# Designing an antibody against agkistrodotoxin

Agkistrodotoxin is a neutral phospholipase A2 from the venom of the pit viper Gloydius halys.

Target sequence: NLLQFNKMIKEETGKNAIPFYAFYGCYCGGGGQGKPKDGTDRCCFVHDCCYGRLVNCNTKSDIYSYSLKEGYITCGKGTNCEEQICECDRVAAECFRRNLDTYNNGYMFYRDSKCTETSEEC

Starting antibody Fv: VH: QVQLQQSGPRLVRPSQTLSLTCAISGDLGYFFGSTINWIRQSPSRGLEWLGYTVFGAPGLNDYAVSVKSRITVNPDTSRNQFTLQLNSVTPEDTALYYCARKERHRPLDYWGQGTLVTVSS VL: QSALTQPASVSGSPGQSITISCTGTSSDVENLDEASWYQQHPDKAPKVLLYYVNKRESGVSSRFSGSKSGNTASLTISGLQAEDQADYHCSSYPTAFTAVFGGGTKLTVL

A model of the two together, with the target as the first chain:
Amino acid sequence: NLLQFNKMIKEETGKNAIPFYAFYGCYCGGGGQGKPKDGTDRCCFVHDCCYGRLVNCNTKSDIYSYSLKEGYITCGKGTNCEEQICECDRVAAECFRRNLDTYNNGYMFYRDSKCTETSEEC
Amino acid sequence: QVQLQQSGPRLVRPSQTLSLTCAISGDLGYFFGSTINWIRQSPSRGLEWLGYTVFGAPGLNDYAVSVKSRITVNPDTSRNQFTLQLNSVTPEDTALYYCARKERHRPLDYWGQGTLVTVSS
Amino acid sequence: QSALTQPASVSGSPGQSITISCTGTSSDVENLDEASWYQQHPDKAPKVLLYYVNKRESGVSSRFSGSKSGNTASLTISGLQAEDQADYHCSSYPTAFTAVFGGGTKLTVL
Repeated sequence: NLLQFNKMIKEETGKNAIPFYAFYGCYCGGGGQGKPKDGTDRCCFVHDCCYGRLVNCNTKSDIYSYSLKEGYITCGKGTNCEEQICECDRVAAECFRRNLDTYNNGYMFYRDSKCTETSEEC
Repeated sequence: QVQLQQSGPRLVRPSQTLSLTCAISGDLGYFFGSTINWIRQSPSRGLEWLGYTVFGAPGLNDYAVSVKSRITVNPDTSRNQFTLQLNSVTPEDTALYYCARKERHRPLDYWGQGTLVTVSS
Repeated sequence: QSALTQPASVSGSPGQSITISCTGTSSDVENLDEASWYQQHPDKAPKVLLYYVNKRESGVSSRFSGSKSGNTASLTISGLQAEDQADYHCSSYPTAFTAVFGGGTKLTVL
């Protein structure tokens, strides 16, 4: 669930999802429009697409099994939904880590109205 | 599955403090990162947005200019519970008070049941 | 902050179409790109119909549609039904976190 995702983000980046990622760019925080602003925002875009493929899953609330060990997130056994949601979250947390060097504080509370470019498709 | 449950007094005397509570019941993961918003409604003013707090980061909050000087910020709100404290109330604060959830990129989609508060002597 | 102006009342007959306007000031043009519309029946909390001007909430009839021009957002209800009789509220979002509501419109179905 999103509480578990927040822990993954904190482990990978040292930053809490709130405020650093939950309102970032055009796609962070679930859904969105326009062109992703940067690498961090693209992590959110890909994550949104990942959840979108899980049409019969409760992506925000389903509790999955996972473990955290210094830089390693391992998704454990569960239902098909639980395992796939965990993989979406793991990939996104690792993506945030890879994009820390270009993280832009100016995008932390970005306005949806400024996301005016043609939306990318998954 | 997920509900906003409201509580608080229904009658408050002028000059006292109105204190309302909004609690998330059910799946807390579903609301993580959402704003919890206070909205009141009266026949003369319609719907009036009063303020927000972020679930998961209660230090992120703000209030409408019309009430901000009379709001007490309560940092001791639990993870699943949010409190509005409006000081120095007058009969003009009589209204039906709602809390409501907004997720980024979405509208106010979950509303509490409402608490009718009367301010009178 | 900015008041949003809605007509106090609108009426229509079953089967007709009606439009409810929501007009801001010049500073609301951008804020209304995120405009939302809520339906409220007596003694009920508001229920979302539309957001981002024209996106319908899940389960909302395609009879409800939205548009925006400049500082005015509009809700159109086609094929009016008796159950559409309700109050309708528009909102805008001046910042990432703050909301403003219109004064509300009472729709009467005659």

The site on the target includes a hydrophobic patch around Leu2, Leu3 and Ile18, a glycine-rich loop from Phe23 to Gly32, Lys60 and Ser61, and a largely polar stretch around Asp112. Numbering is sequential along each chain rather than by an antibody scheme. Nothing here is measured: all structures and effects on binding are computed predictions.

Each variant builds on the working design, the best so far.

## Heavy-chain D27S/F32I, light-chain E30S

Heavy-chain Asp27 hydrogen-bonds to target Ser61, and heavy-chain Phe32 rests against target Leu2, Leu3, Asn6 and Ile18. Light-chain Glu30 forms a salt bridge with target Lys114. Should these substitutions be made, recognition is predicted to deteriorate.

The Ser61 hydrogen bond survives, but the salt bridge disappears and isoleucine reaches only the two leucines. Poorer coverage of the patch may contribute.

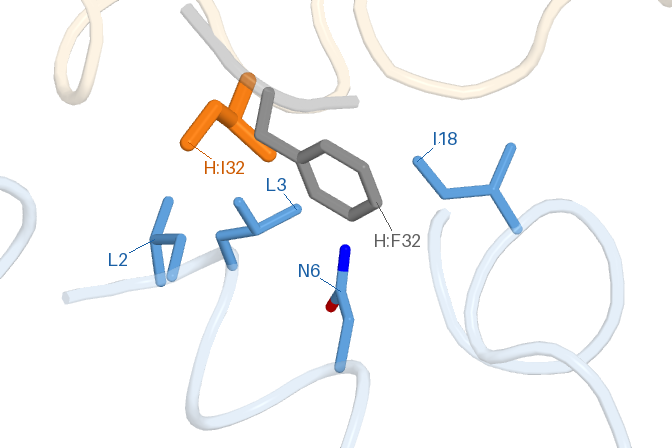
Heavy-chain F32I, old side chain gray and new orange, with target Leu2, Leu3, Asn6 and Ile18 in blue. The close-ups each come from a single predicted structure, whose polar contacts are dashed; the description keeps to bonds found in a majority of the models.

## Heavy-chain L28V/F55P/H105R

Heavy-chain Leu28 has no stable contact, and Phe55 grazes target Ile18. Heavy-chain His105 hydrogen-bonds to target Asp112 and the Cys28 backbone, and lies against Gly31 and Gly32. The variant shows essentially unchanged predicted binding and is set aside.

Arginine adds backbone hydrogen bonds and a salt bridge, while valine and proline only brush the target. Heavy-chain Asp27 and Tyr30 lose their contacts, possibly offsetting the gain.

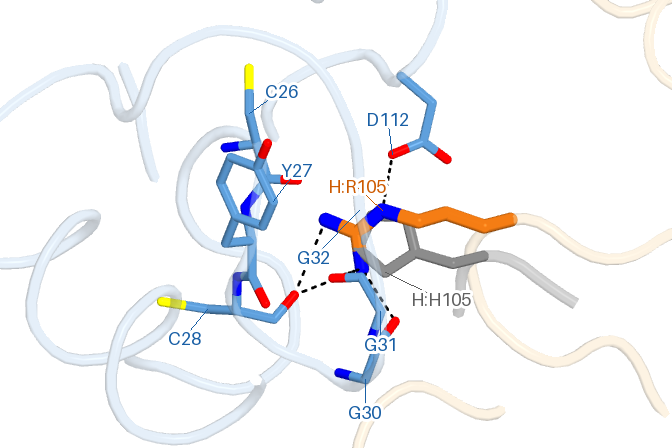
Heavy-chain H105R with target Cys26, Cys28, Gly30, Gly31 and Asp112.

## Heavy-chain H105R

The same histidine, between the target's glycine-rich loop and Asp112, now changes alone. All told, the variant is predicted to bind slightly more strongly, and it becomes the working design.

Arginine hydrogen-bonds to the backbone of target Cys26, Cys28, Gly30 and Gly31 and forms a salt bridge with Asp112. Its long, cationic side chain probably suits this cluster of oxygens.

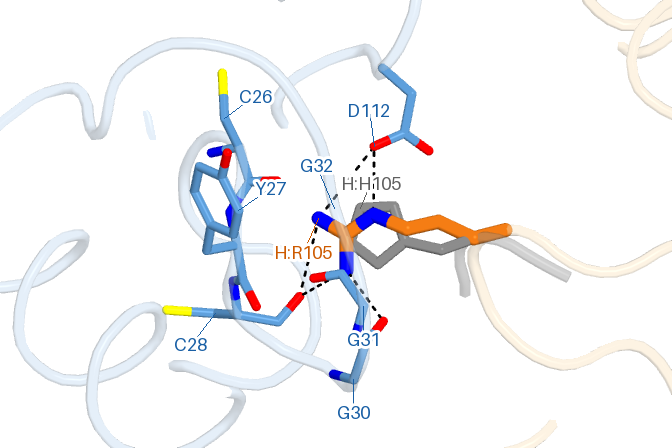
Heavy-chain H105R between target Asp112 and the loop spanning Cys26 to Gly32.

## Heavy-chain R104F, light-chain D33L

Heavy-chain Arg104 hydrogen-bonds to the backbone of target Phe23, Tyr24, Gly25, Cys28 and Tyr110 and pairs with Asp112. Light-chain Asp33 skims target Ser113. Together, the substitutions reduce predicted affinity.

Leucine settles against target Ser113, but phenylalanine retains only packing with target Phe23. The likely cost is arginine's polar network, which a phenyl ring cannot replace.

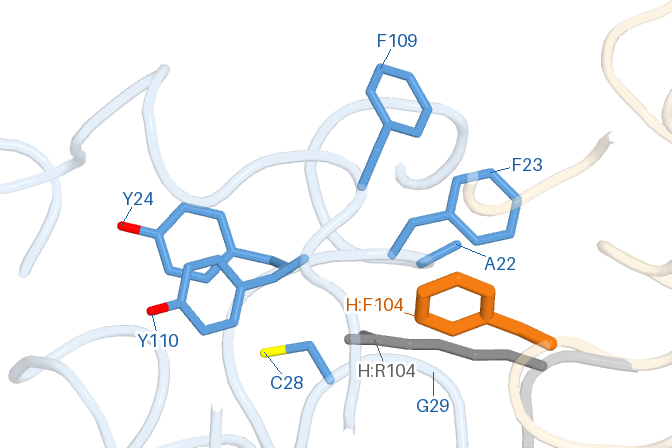
Heavy-chain R104F with target Phe23, Tyr24, Cys28 and Tyr110.

## Heavy-chain F32W

Heavy-chain Phe32 covers the target's hydrophobic patch. Should it become tryptophan, recognition is expected to deteriorate.

The larger ring hydrogen-bonds to target Asn6 and meets new neighbours, including Phe5, Ile9 and Tyr21, but leaves Leu2, Leu3 and Ile18. Heavy-chain Asp27 and Tyr30 lose their former partners, suggesting that the bulk displaces their loop.

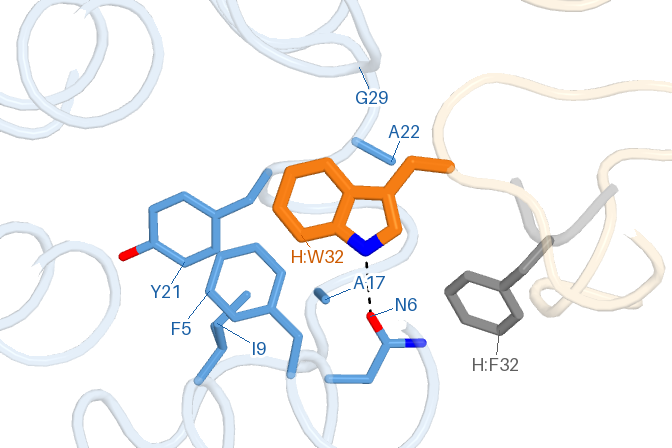
Heavy-chain F32W, with the old binder overlaid on the new pose, near target Phe5, Asn6, Ile9 and Tyr21.

## Heavy-chain L28Y/F32Y

Heavy-chain Leu28 now grazes target Leu3, part of the patch under heavy-chain Phe32. The variant shows reduced binding in the model.

Heavy-chain Tyr28 finds no lasting partner, and Tyr32 holds only target Leu3 and Ile18. Thinner packing may be responsible, though neither substitution is isolated.

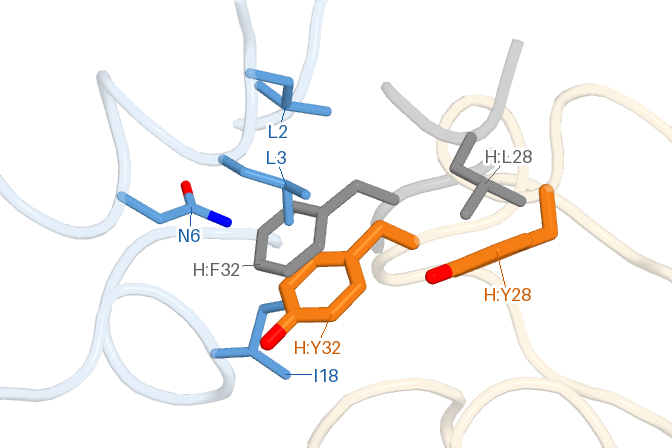
Heavy-chain L28Y/F32Y with target Leu2, Leu3, Asn6 and Ile18.

## Heavy-chain F32Y, light-chain E30G

Here the phenylalanine on the patch changes along with the glutamate that pairs with target Lys114. Overall, the variant is predicted to bind more weakly.

Tyrosine misses target Leu2, glycine makes no stable contact, and heavy-chain Val54 leaves target Ile18. Looser packing and a more flexible light-chain loop could both contribute.

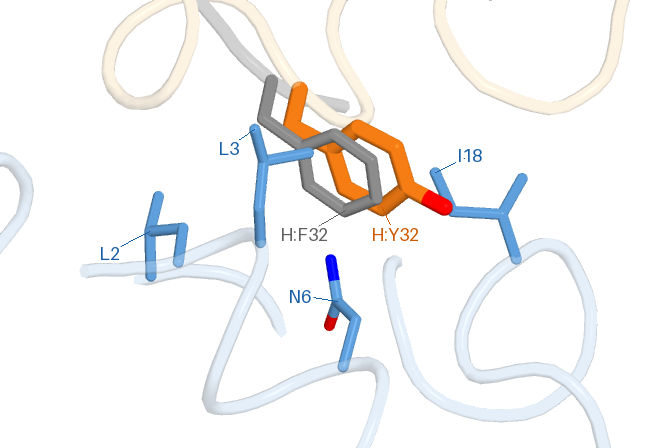
Heavy-chain F32Y with target Leu2, Leu3, Asn6 and Ile18.

## Heavy-chain G29A, light-chain E30V

Heavy-chain Gly29 only brushes target Leu2, Leu3 and Lys60, while light-chain Glu30 pairs with target Lys114. The substitutions slightly enhance predicted affinity, and both are kept.

Alanine rests against target Asn1 and may also steady its own loop. Valine has no stable contact, so the salt bridge appears dispensable.

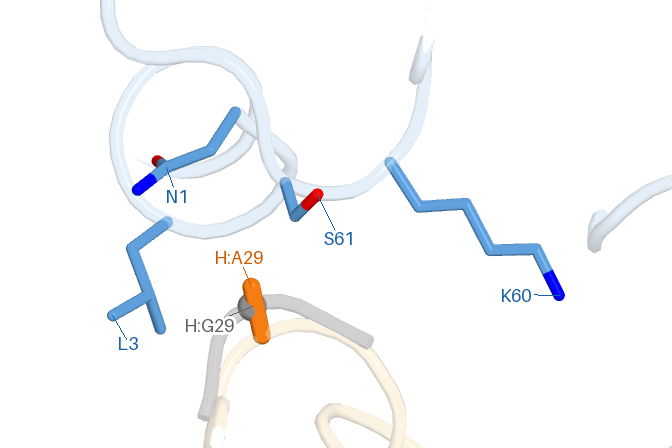
Heavy-chain G29A with target Asn1, Leu3, Lys60 and Ser61.

## Heavy-chain F32W/R105G, light-chain Y93L

Heavy-chain Phe32 covers the patch, and Arg105 links the target's glycine-rich loop to Asp112. Light-chain Tyr93 bonds through its backbone to target Arg111. With these substitutions, recognition is predicted to deteriorate.

Leucine preserves that backbone bond, tryptophan misses target Leu2, and glycine offers only a backbone bond to target Asp112. Losing arginine's network probably adds to the cost of tryptophan.

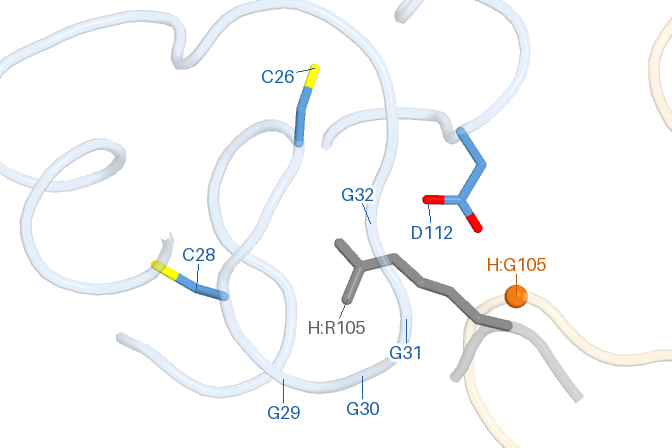
Heavy-chain R105G with target Cys26, Cys28, Gly30, Gly31 and Asp112.

## Heavy-chain F32Y

Heavy-chain Phe32, still against target Leu2, Leu3, Asn6 and Ile18, gains a hydroxyl. The variant shows about the same predicted binding, and phenylalanine stays.

Tyrosine keeps all those partners except Leu2. Its similar shape seems tolerable, so the earlier tyrosine variants may owe their losses to accompanying substitutions or a different background.

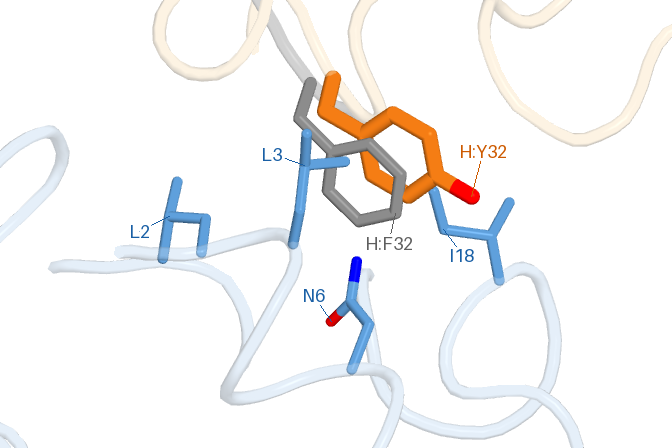
Heavy-chain F32Y beside target Leu2, Leu3, Asn6 and Ile18.

## Heavy-chain A29F, light-chain N31D

Heavy-chain Ala29 touches target Asn1, and light-chain Asn31 hydrogen-bonds to target Ser113. All told, the variant is expected to bind more weakly.

Aspartate keeps the hydrogen bond. The new phenylalanine finds no stable partner, and heavy-chain Phe32 loses target Leu2, Asn6 and Ile18, suggesting that added bulk distorts the heavy-chain loop.

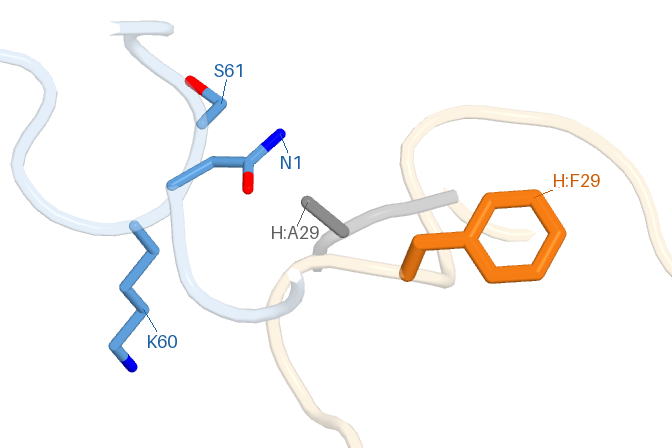
Heavy-chain A29F with target Asn1, Lys60 and Ser61.

## Light-chain A96P

Light-chain Ala96 lightly contacts target Phe109 and Arg111. The substitution is roughly neutral for predicted affinity and is not kept.

Proline lies against target Arg111 and other contacts are unchanged. This small addition apparently matters little.

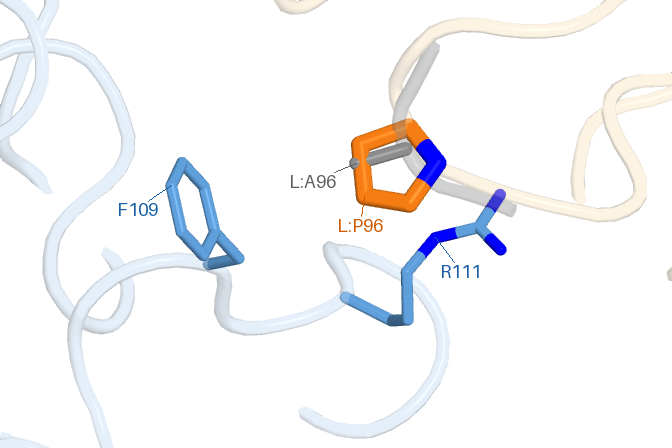
Light-chain A96P with target Phe109 and Arg111.

## Heavy-chain L28I/G33A/F55V

Heavy-chain Leu28 lacks a stable contact. Heavy-chain Gly33 and Phe55 graze target Ile18, the glycine also brushing target Phe23. Should these substitutions be made, recognition is predicted to improve, and all three enter the working design.

Alanine now packs against target Ile18, while isoleucine and valine make only glancing contacts. The added methyl group is a plausible cause, but its effect is not isolated.

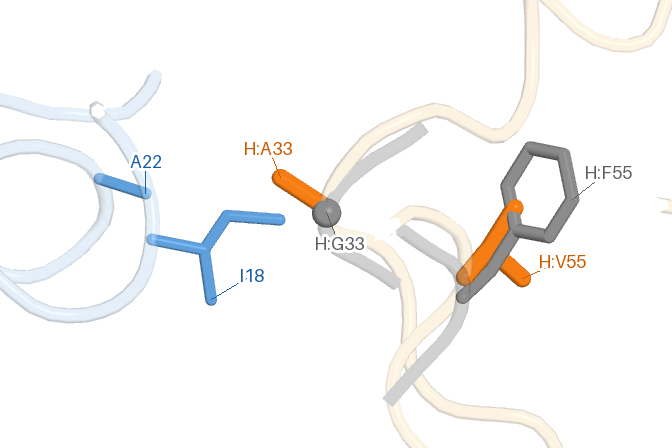
Heavy-chain G33A/F55V with target Ile18 and Ala22.

## Light-chain N31H/P94W

Light-chain Asn31 hydrogen-bonds to target Ser113, and the backbone of light-chain Pro94 to target Arg111. The variant shows little change in modelled binding and is set aside.

Both bonds disappear. Histidine leans on target Arg111, perhaps compensating, while tryptophan scarcely reaches it.

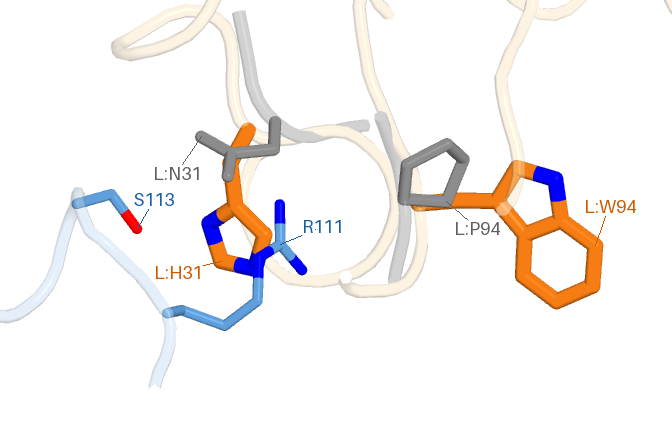
Light-chain N31H/P94W with target Arg111 and Ser113.

## Heavy-chain F32V, light-chain N31F/Y52K

Heavy-chain Phe32 spans the patch, while light-chain Asn31 and Tyr52 hydrogen-bond to target Ser113 and Asp112, respectively. On balance, the variant is predicted to bind more weakly.

Lysine forms a salt bridge with target Asp112 and the new phenylalanine meets target Arg111, but valine reaches only target Leu3. Uncovering the patch probably outweighs the new contacts.

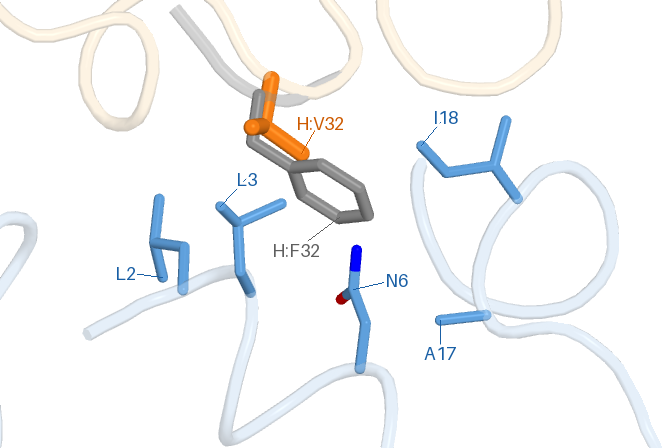
Heavy-chain F32V with target Leu2, Leu3, Asn6 and Ile18.

## Heavy-chain I28S/R104L, light-chain E34R

Heavy-chain Ile28 skims target Leu3, and heavy-chain Arg104 grips the glycine-rich loop. Light-chain Glu34 pairs with target Arg111, close to the like-charged Asp112. The substitutions greatly reduce predicted affinity.

Serine has no stable contact, and leucine retains only target Phe23. The new arginine contacts target Asp112, but the Arg111 salt bridge is gone. Heavy-chain Arg105 also loses bonds to target Gly30 and Gly31, so a broad loss of polar contacts is the likely cause.

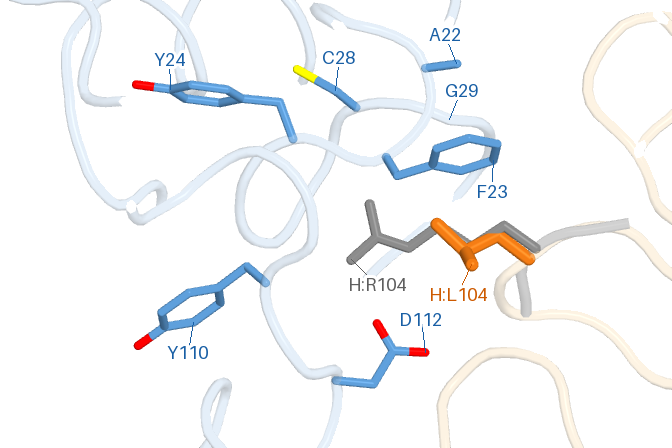
Heavy-chain R104L with target Phe23, Tyr24, Cys28, Tyr110 and Asp112.

## The final design

The best design carries heavy-chain L28I/G29A/G33A/F55V/H105R and light-chain E30V. It is predicted to bind far better than the start, and its interface is modelled with confidence.

Final sequence: VH: QVQLQQSGPRLVRPSQTLSLTCAISGDIAYFFASTINWIRQSPSRGLEWLGYTVVGAPGLNDYAVSVKSRITVNPDTSRNQFTLQLNSVTPEDTALYYCARKERRRPLDYWGQGTLVTVSS VL: QSALTQPASVSGSPGQSITISCTGTSSDVVNLDEASWYQQHPDKAPKVLLYYVNKRESGVSSRFSGSKSGNTASLTISGLQAEDQADYHCSSYPTAFTAVFGGGTKLTVL

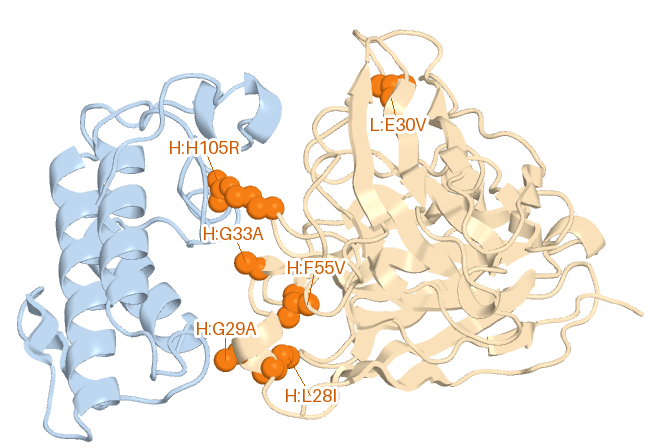
The final complex, target pale blue and binder pale orange, with side chains that differ from the start as orange spheres.

## What this target wants

The predictions favor arginines at heavy-chain 104 and 105, where they hydrogen-bond to the backbone of the target's glycine-rich loop and pair with its Asp112. On the hydrophobic patch, they favor phenylalanine at heavy-chain 32, with tyrosine tolerated as a lone change. Alanines at heavy-chain 29 and 33 add packing nearby, although each is tested only alongside other substitutions.

Around this core, heavy-chain Glu103 pairs with target Lys60. Light-chain Glu34, Tyr52 and Phe97 supply a salt bridge to target Arg111, a hydrogen bond to Asp112, and aromatic packing with Phe23 and Phe109, respectively.

The predictions disfavor variants that replace either arginine with a hydrophobic residue or glycine, put tryptophan, isoleucine or valine at heavy-chain 32, or place a bulky ring at heavy-chain 29.